Binder design against a Knr4/Smi1-like protein

The target is a Knr4/Smi1-like domain-containing protein from Flavobacteriales.

Target sequence: MNNFILTEQVVTTLDVSNLEFEIGITLPEKYKEHILRFNGGCPDEKDCFKGKVIAHFYPIKYGKSPLEKTYDRIKDLLPNKFLNFAYDGGGNPFCFNLNDGINYGKIYYCPMDMGEVEPEFLANSFEEFMNGLTEDCDY

Starting minibinder: LDRFNELISQLNPESQKEARKMLNKSKKMLEEFVKALEESGEYDEDAINFFEQFLEFLMVEFIKKLRKR

This is the structural model for those sequences.
Amino acid sequence: MNNFILTEQVVTTLDVSNLEFEIGITLPEKYKEHILRFNGGCPDEKDCFKGKVIAHFYPIKYGKSPLEKTYDRIKDLLPNKFLNFAYDGGGNPFCFNLNDGINYGKIYYCPMDMGEVEPEFLANSFEEFMNGLTEDCDY
Amino acid sequence: LDRFNELISQLNPESQKEARKMLNKSKKMLEEFVKALEESGEYDEDAINFFEQFLEFLMVEFIKKLRKR
Repeated sequence: MNNFILTEQVVTTLDVSNLEFEIGITLPEKYKEHILRFNGGCPDEKDCFKGKVIAHFYPIKYGKSPLEKTYDRIKDLLPNKFLNFAYDGGGNPFCFNLNDGINYGKIYYCPMDMGEVEPEFLANSFEEFMNGLTEDCDY
Repeated sequence: LDRFNELISQLNPESQKEARKMLNKSKKMLEEFVKALEESGEYDEDAINFFEQFLEFLMVEFIKKLRKR
């Protein structure tokens, strides 16, 4: 089980539904289940996936930079219906591809420090991503 | 940066001292960044929030390293 620290205030299923309505996109079920347990915060012990450190998950509704605000700010820089759900130490987002079809729910790393976003495939699902987290990123 | 007190209190006393020094340094860096933006006339709340998030990431990594000692 992945523990999270520095989480924001707990949210409800209504809060998650309000997010989906506001952004116009249906979120993966396992991600919504996660949000209800841990709103934002940092993975505690297992924070590494394929050499990348997951610094924070975006909270919804609460916090200084909730997902509603950050998605609105960066969505035009991302591929269509890619949704930022977490970021690394440099602010580069980890995103879902939420386009309907075979790729729905797949997770990509979308570094933004190169001027163009070139998504790097990471995992087939949120469950695979969370189960694949490890304790150490090259230290 | 204000929510680190409980995390730091879970460390041994020597590590608490190191973590509080780093926390105070991080708070000072944030204050200086905000002041610099205000003085330049380039105030940008998103930039301030991004910088604070970066400092919080460094604090979390530092605390995790201290916990492993």

All the structures and outcomes here are computed, and none has been measured.

We begin with L7E/N49I/F50H, and predicted binding weakens. In the starting binder, Leu7 rests on the target's Ile5 and Leu6, Phe50 lies against its Gly90, and Asn49 only grazes the surface. The variant has no reliable pose. Putting a charge against two greasy side chains is plausibly costly, but any of the three mutations could contribute. The start remains our parent sequence, the one to build on.

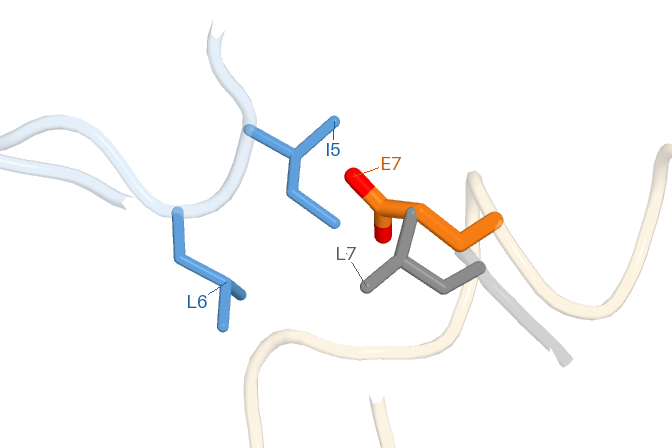
L7E beside the target's Ile5 and Leu6, with the old side chain gray, the new one orange and target residues blue. Dashes in these pictures mark polar contacts in a single prediction; the text counts only contacts that most of the models share.

The next step evaluates R3Y/F4L/V60W, which hurts predicted binding badly. The binder's Arg3 normally hydrogen bonds to the backbone of the target's Leu6 and Thr7 and forms a salt bridge with Glu8, while the binder's Phe4 and Val60 also sit by Leu6. The model cannot place this variant with confidence. Lost polar contacts and crowding by tryptophan are both possible causes.

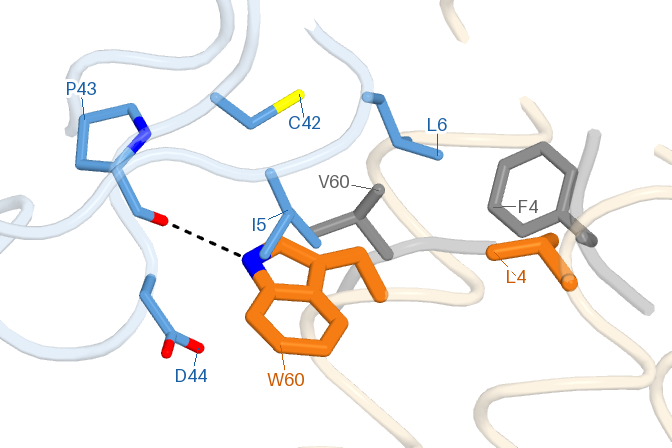
V60W and F4L near the target's Ile5, Leu6, Cys42, Pro43 and Asp44.

Per the model, F50I/E61G probably leaves recognition of the target intact. Ile50 gives up the contact with the target's Gly90, while Gly61 removes a negative charge from beside the target's Asp47 and just brushes Tyr139. Lost packing and relieved repulsion may cancel. We keep the parent sequence.

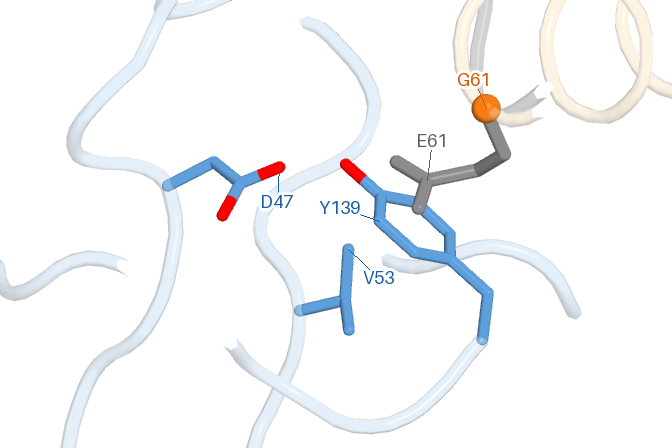
E61G with the target's Asp47, Val53 and Tyr139.

My guess from the prediction is that A36S/F57W/E61I strengthens binding. The binder's Phe57 covers the target's Val53, Ala55 and Gly89, and the larger tryptophan keeps these and reaches His56 and Tyr139 too. Ile61 replaces the like charge near Asp47 with packing on Tyr139. Position 36 makes no lasting contact either way. The added nonpolar contact is a likely explanation, though we cannot divide the credit. All three mutations enter the parent sequence.

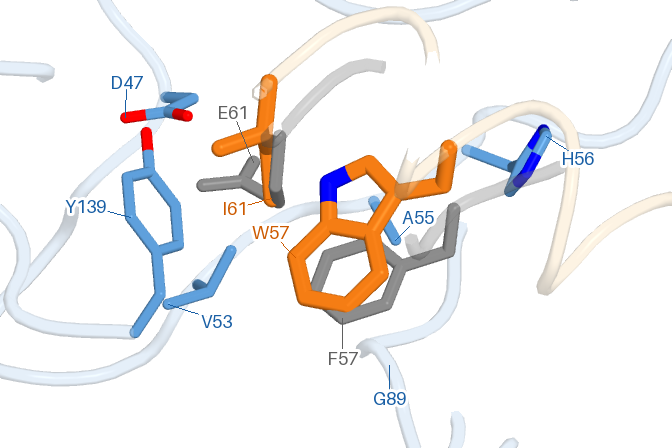
F57W and E61I among the target's Asp47, Val53, Ala55, His56, Gly89 and Tyr139.

With L7W/E52D/R67K, binding is predicted to weaken. Trp7 touches the target's Ile5 just as leucine does, and Asp52 keeps the salt bridge to the target's Lys64. Lys67, however, loses the bridge that arginine makes to the target's Asp44. The charge is the same, so arginine's reach and broad, forked tip may matter.

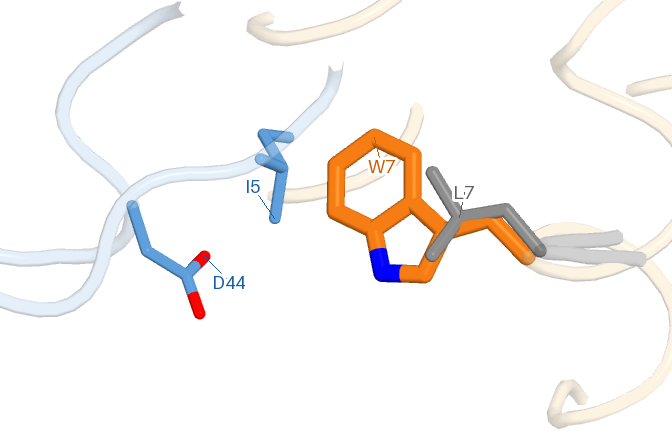
L7W with the target's Ile5 and Asp44.

Next comes N49A/F54Y/R67G, which also hurts predicted binding. Ala49 still meets the target's Lys64, and Tyr54, like phenylalanine, hardly reaches Gly89. Gly67 drops the bridge to Asp44, and the binder's Phe50 slips off the target's Gly90. I suspect the missing arginine again, and glycine may also loosen the helix.

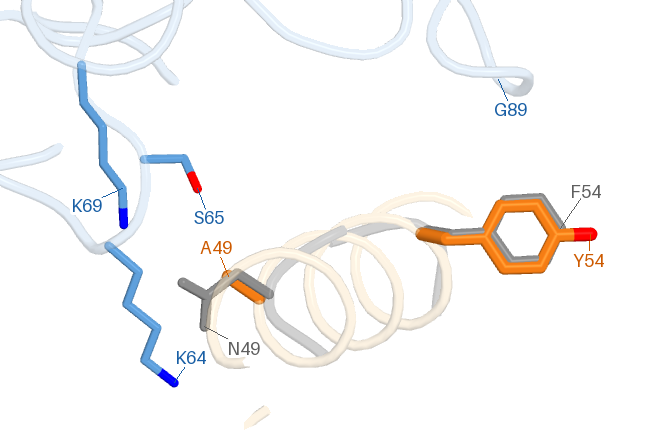
N49A and F54Y near the target's Lys64, Ser65, Lys69 and Gly89.

Per the model, E52G/V60Q probably impairs recognition severely. In the parent sequence, Glu52 pairs with the target's Lys64, and Val60 sits on its Ile5 and Cys42. The variant has no trustworthy pose, but we can see the risks: one mutation removes a charge pair, and the other brings a polar amide to a nonpolar patch.

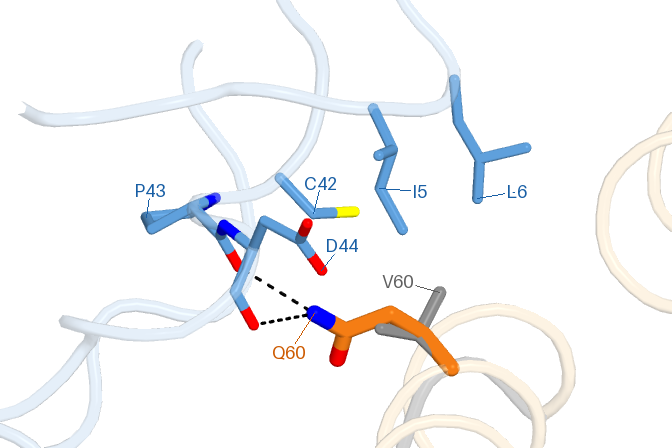
V60Q near the target's Ile5, Leu6, Cys42, Pro43 and Asp44.

For F4T/S26A/F54M, I expect essentially unchanged binding. Thr4 keeps only a trace of phenylalanine's contact with the target's Leu6, while flexible Met54 settles onto Gly89, which the old ring only skims. Position 26 has no stable contact with the target. A gain may be offsetting a loss, and none of these mutations is carried forward from this step.

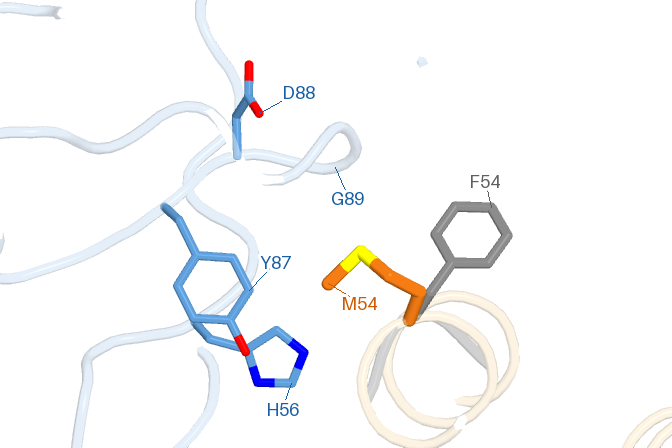
F54M beside the target's His56, Tyr87, Asp88 and Gly89.

With R3Y/F4Y, predicted binding falls sharply. Both tyrosines lie against the target's Leu6, so there is still packing. What disappears is the whole polar network of the binder's Arg3, including both backbone hydrogen bonds and the bridge to Glu8. That seems the likelier cause, although the new hydroxyl at position 4 may contribute.

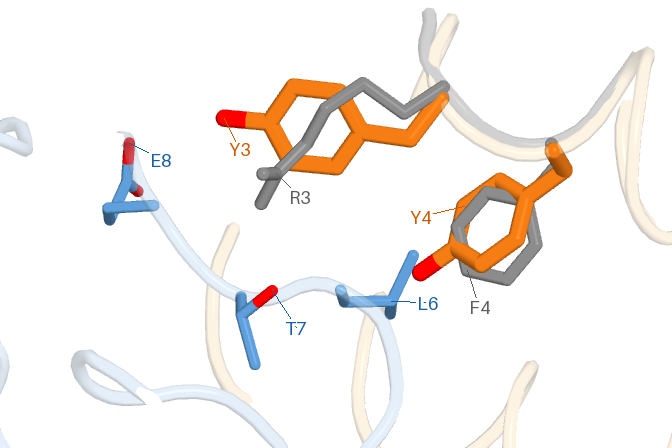
R3Y and F4Y with the target's Leu6, Thr7 and Glu8.

When V60I/R67Y is evaluated, it hurts computed binding heavily. Ile60 keeps the target's Ile5 and Cys42 and adds Leu6, but Tyr67 finds no partner in place of Asp44. The binder's Trp57 also loses the target's His56. The missing salt bridge fits the earlier steps, though the extra bulk at 60 could be shifting the helix as well.

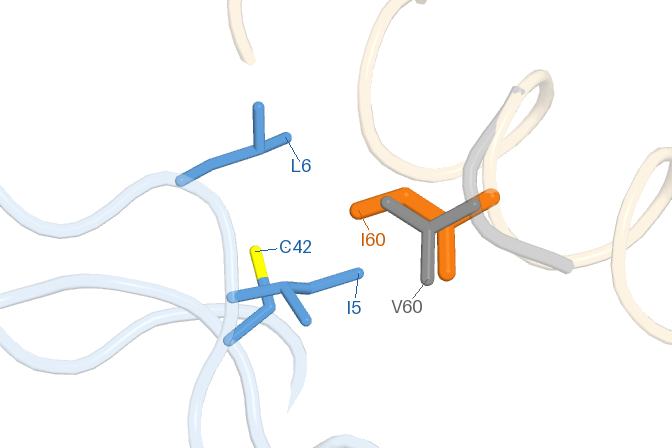
V60I against the target's Ile5, Leu6 and Cys42.

Per the model, R3E probably impairs recognition, and here we have a single mutation to interpret. Glutamate cannot donate arginine's hydrogen bonds to the target backbone, and it carries the same charge as the target's Glu8. Only a faint contact with Leu6 survives. I infer that this edge suits a positive hydrogen bond donor.

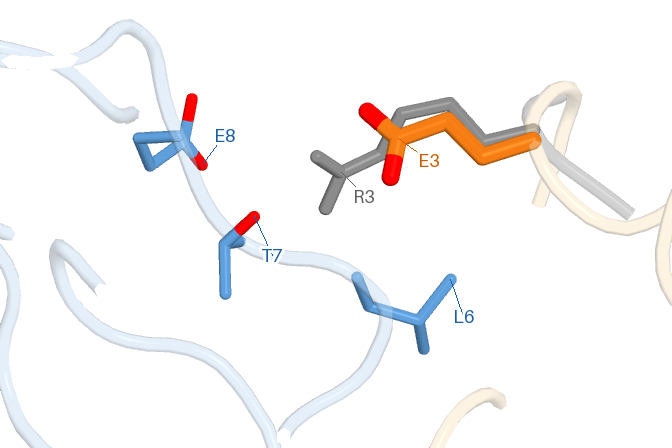
R3E beside the target's Leu6, Thr7 and Glu8.

My reading of the prediction is that Q53W weakens binding. The binder's Gln53 has a backbone hydrogen bond with the target's His56 and another hydrogen bond to Tyr87. Tryptophan keeps the first and spreads across His56, Tyr58, Pro59, Ser65 and Tyr87. Meanwhile, the binder's Trp57 loses His56 and its Lys64 loses a hydrogen bond to Tyr139. Perhaps the big ring wins its contacts by disturbing the fit of the helix.

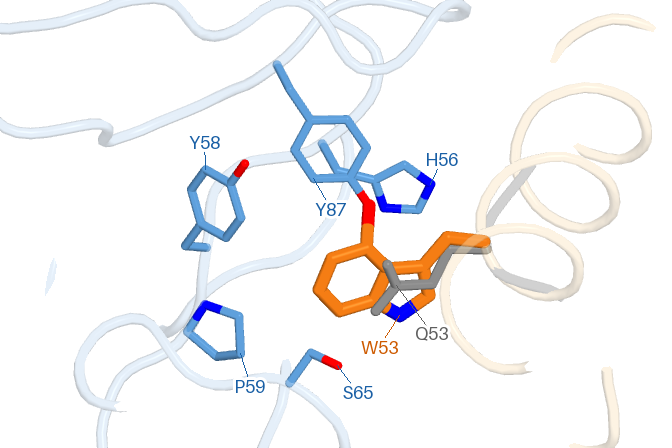
Q53W among the target's His56, Tyr58, Pro59, Ser65 and Tyr87.

With I61M, modelled binding weakens. Isoleucine packs against the target's Tyr139, whereas methionine only brushes Tyr139 and Asp47. The binder's Trp57 and Lys64 lose their hold on that tyrosine too. Being nonpolar is apparently not enough here, and the compact, branched shape may help organize the neighboring contacts.

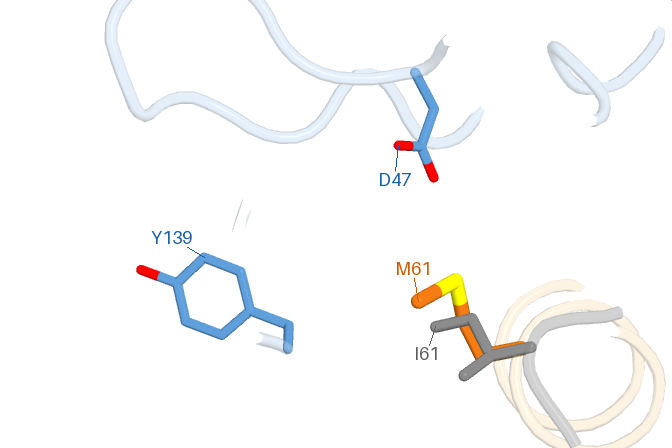
I61M with the target's Asp47 and Tyr139.

We then evaluate Q53A, which helps predicted binding. Alanine gives up the hydrogen bond to the target's Tyr87, but keeps the backbone bond with His56 and now packs against that residue. Taken with the tryptophan result, this suggests that a small side chain lets the helix sit snugly. Alanine is also a good helix former. Q53A joins the parent sequence.

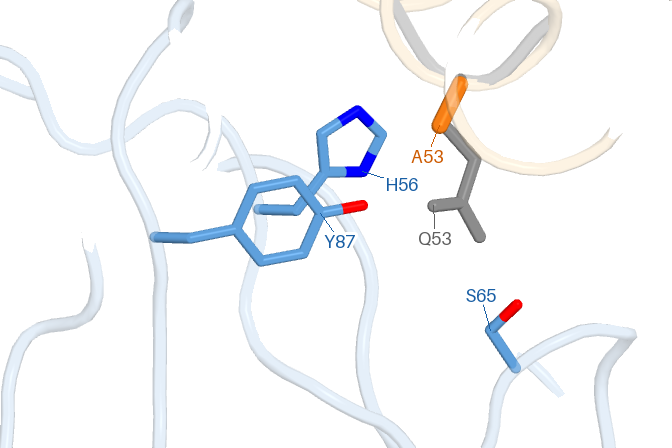
Q53A beside the target's His56, Ser65 and Tyr87.

Per the model, F54M/K64M probably enhances recognition. Met54 again lies on the target's Gly89. At binder position 64, lysine's salt bridge to Asp47 and hydrogen bonds to Asp44 and Tyr139 give way to methionine packing on Asp44 and Glu45. That may surprise you on an acidic surface, but a lysine must shed water to make those bonds, and its net gain may be small. Neither mutation is tested alone, and both join the parent sequence.

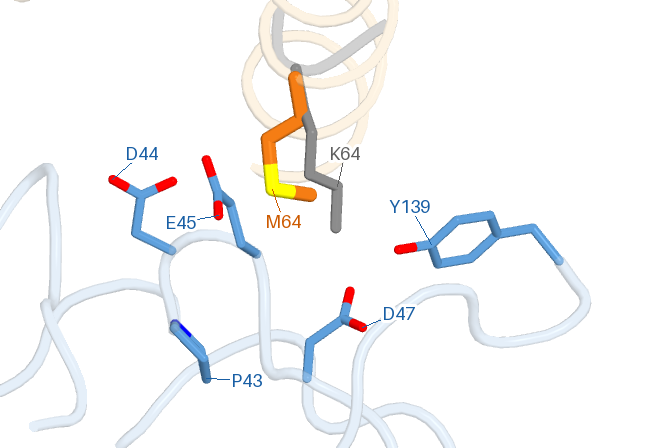
K64M near the target's Pro43, Asp44, Glu45, Asp47 and Tyr139.

I expect from the calculation that D46E/M64Y/R67N weakens binding greatly. The binder's Asp46 bridges the target's Lys69 and Arg73, while Glu46 holds only Arg73. Tyr64 touches the same residues as methionine, and Asn67 abandons arginine's bridges to Asp44 and Glu45. Charge pairs thus go at both ends of the helix, which could account for the drop.

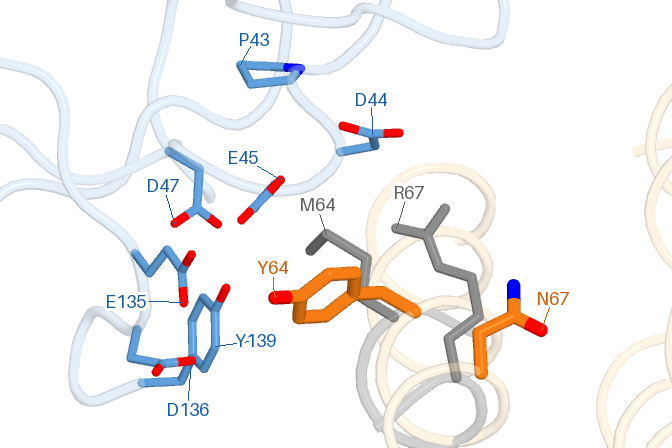
M64Y and R67N near the target's Asp44, Glu45, Asp47, Asp136 and Tyr139.

With E56L/M64E, predicted binding drops steeply. The binder's Glu56 makes only a glancing contact with the target's Leu6, while Met64 lies on Asp44 and Glu45. No dependable pose emerges for the variant. Repulsion between Glu64 and that acidic loop is my leading suspect, though Leu56 cannot be cleared.

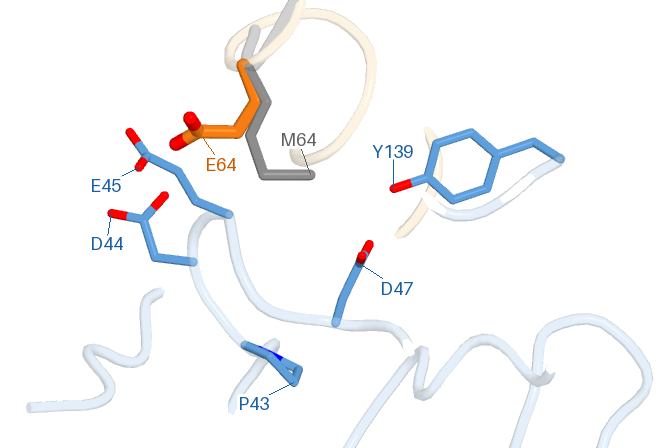
M64E, laid onto the earlier design's pose, near the target's Asp44, Glu45 and Asp47.

Evaluating K25L/W57F/I61R shows a large loss of predicted binding. Position 25 stays out of contact. Phe57 keeps the target's Val53 and Ala55 but misses Gly89 and Tyr139. Arg61 trades packing on Tyr139 for salt bridges to Asp47 and Asp136, while the binder's Lys68 loses its own bridge to Asp136. The new charge pairs seem a poor exchange for the nonpolar cover over that tyrosine.

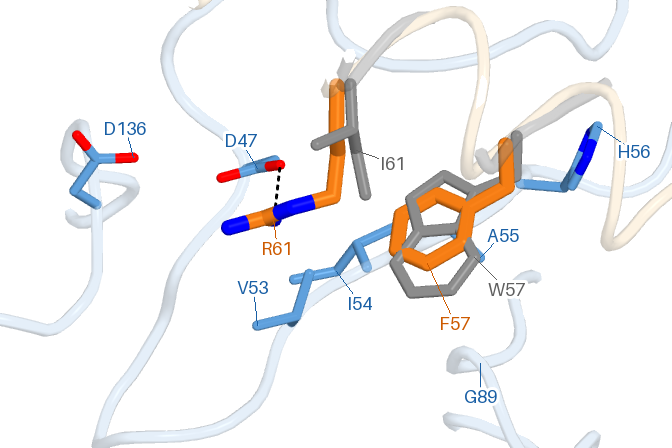
W57F and I61R among the target's Asp47, Val53, Ala55, Gly89 and Asp136.

Per the model, F4K probably impairs recognition a great deal. Lysine still touches the target's Leu6, but the binder's Arg3 loses its bridge to Glu8, and its Met64 loses Glu45. Since threonine was tolerated here alongside other mutations, I suspect the new charge, beside both a leucine and an arginine, more than the missing ring.

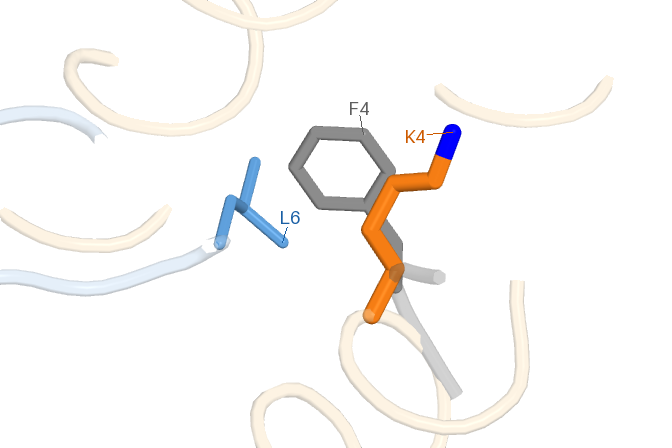
F4K against the target's Leu6.

The best design is therefore the parent sequence carrying A36S/Q53A/F54M/F57W/E61I/K64M. It is predicted to bind far better than the start, with a confidently modelled interface.

Final sequence: LDRFNELISQLNPESQKEARKMLNKSKKMLEEFVKSLEESGEYDEDAINFFEAMLEWLMVIFIMKLRKR

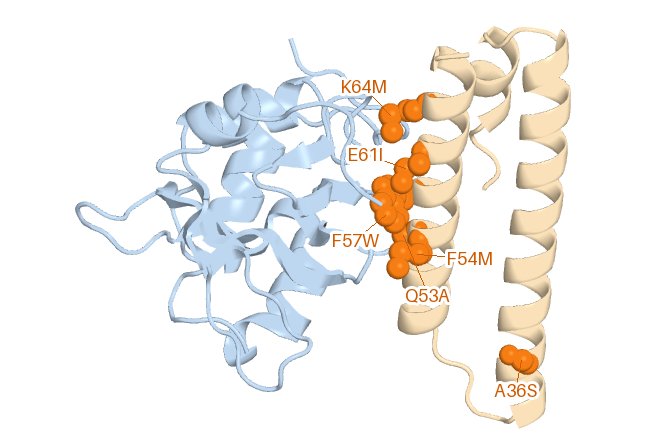
The whole final complex, with the target pale blue, the binder pale orange and the side chains that differ from the start as orange spheres.

So what does this target want? The predictions favor a closely fitted, mostly nonpolar face on the binder's third helix. That means a small residue at 53 against the target's His56, a large aromatic at 57 spanning Val53, Ala55, Gly89 and Tyr139, and a branched isoleucine at 61 on Tyr139. Methionines at 54 and 64 are favored as a pair. The binder's Phe50 on Tyr87 and Gly91, and Val60 on Ile5, Leu6 and Cys42, complete the face.

Around it, the predictions favor matched charges. The binder's Arg3 meets the target's Glu8 and the nearby backbone, with an uncharged Phe4 on Leu6. The binder's Asp46 and Glu52 face the target's Lys69, Arg73 and Lys64, while its Arg67 and Lys68 face Asp44, Glu45 and Asp136.

The predictions argue against replacing Arg3, adding bulk at 53, or putting lysine at 4 or methionine at 61. From combined mutations, and so less surely, they also discourage losing Arg67, changing Val60, or placing arginine at 61 or an acid at 64. Extra contacts seem to help only when the rest of the interface keeps its fit.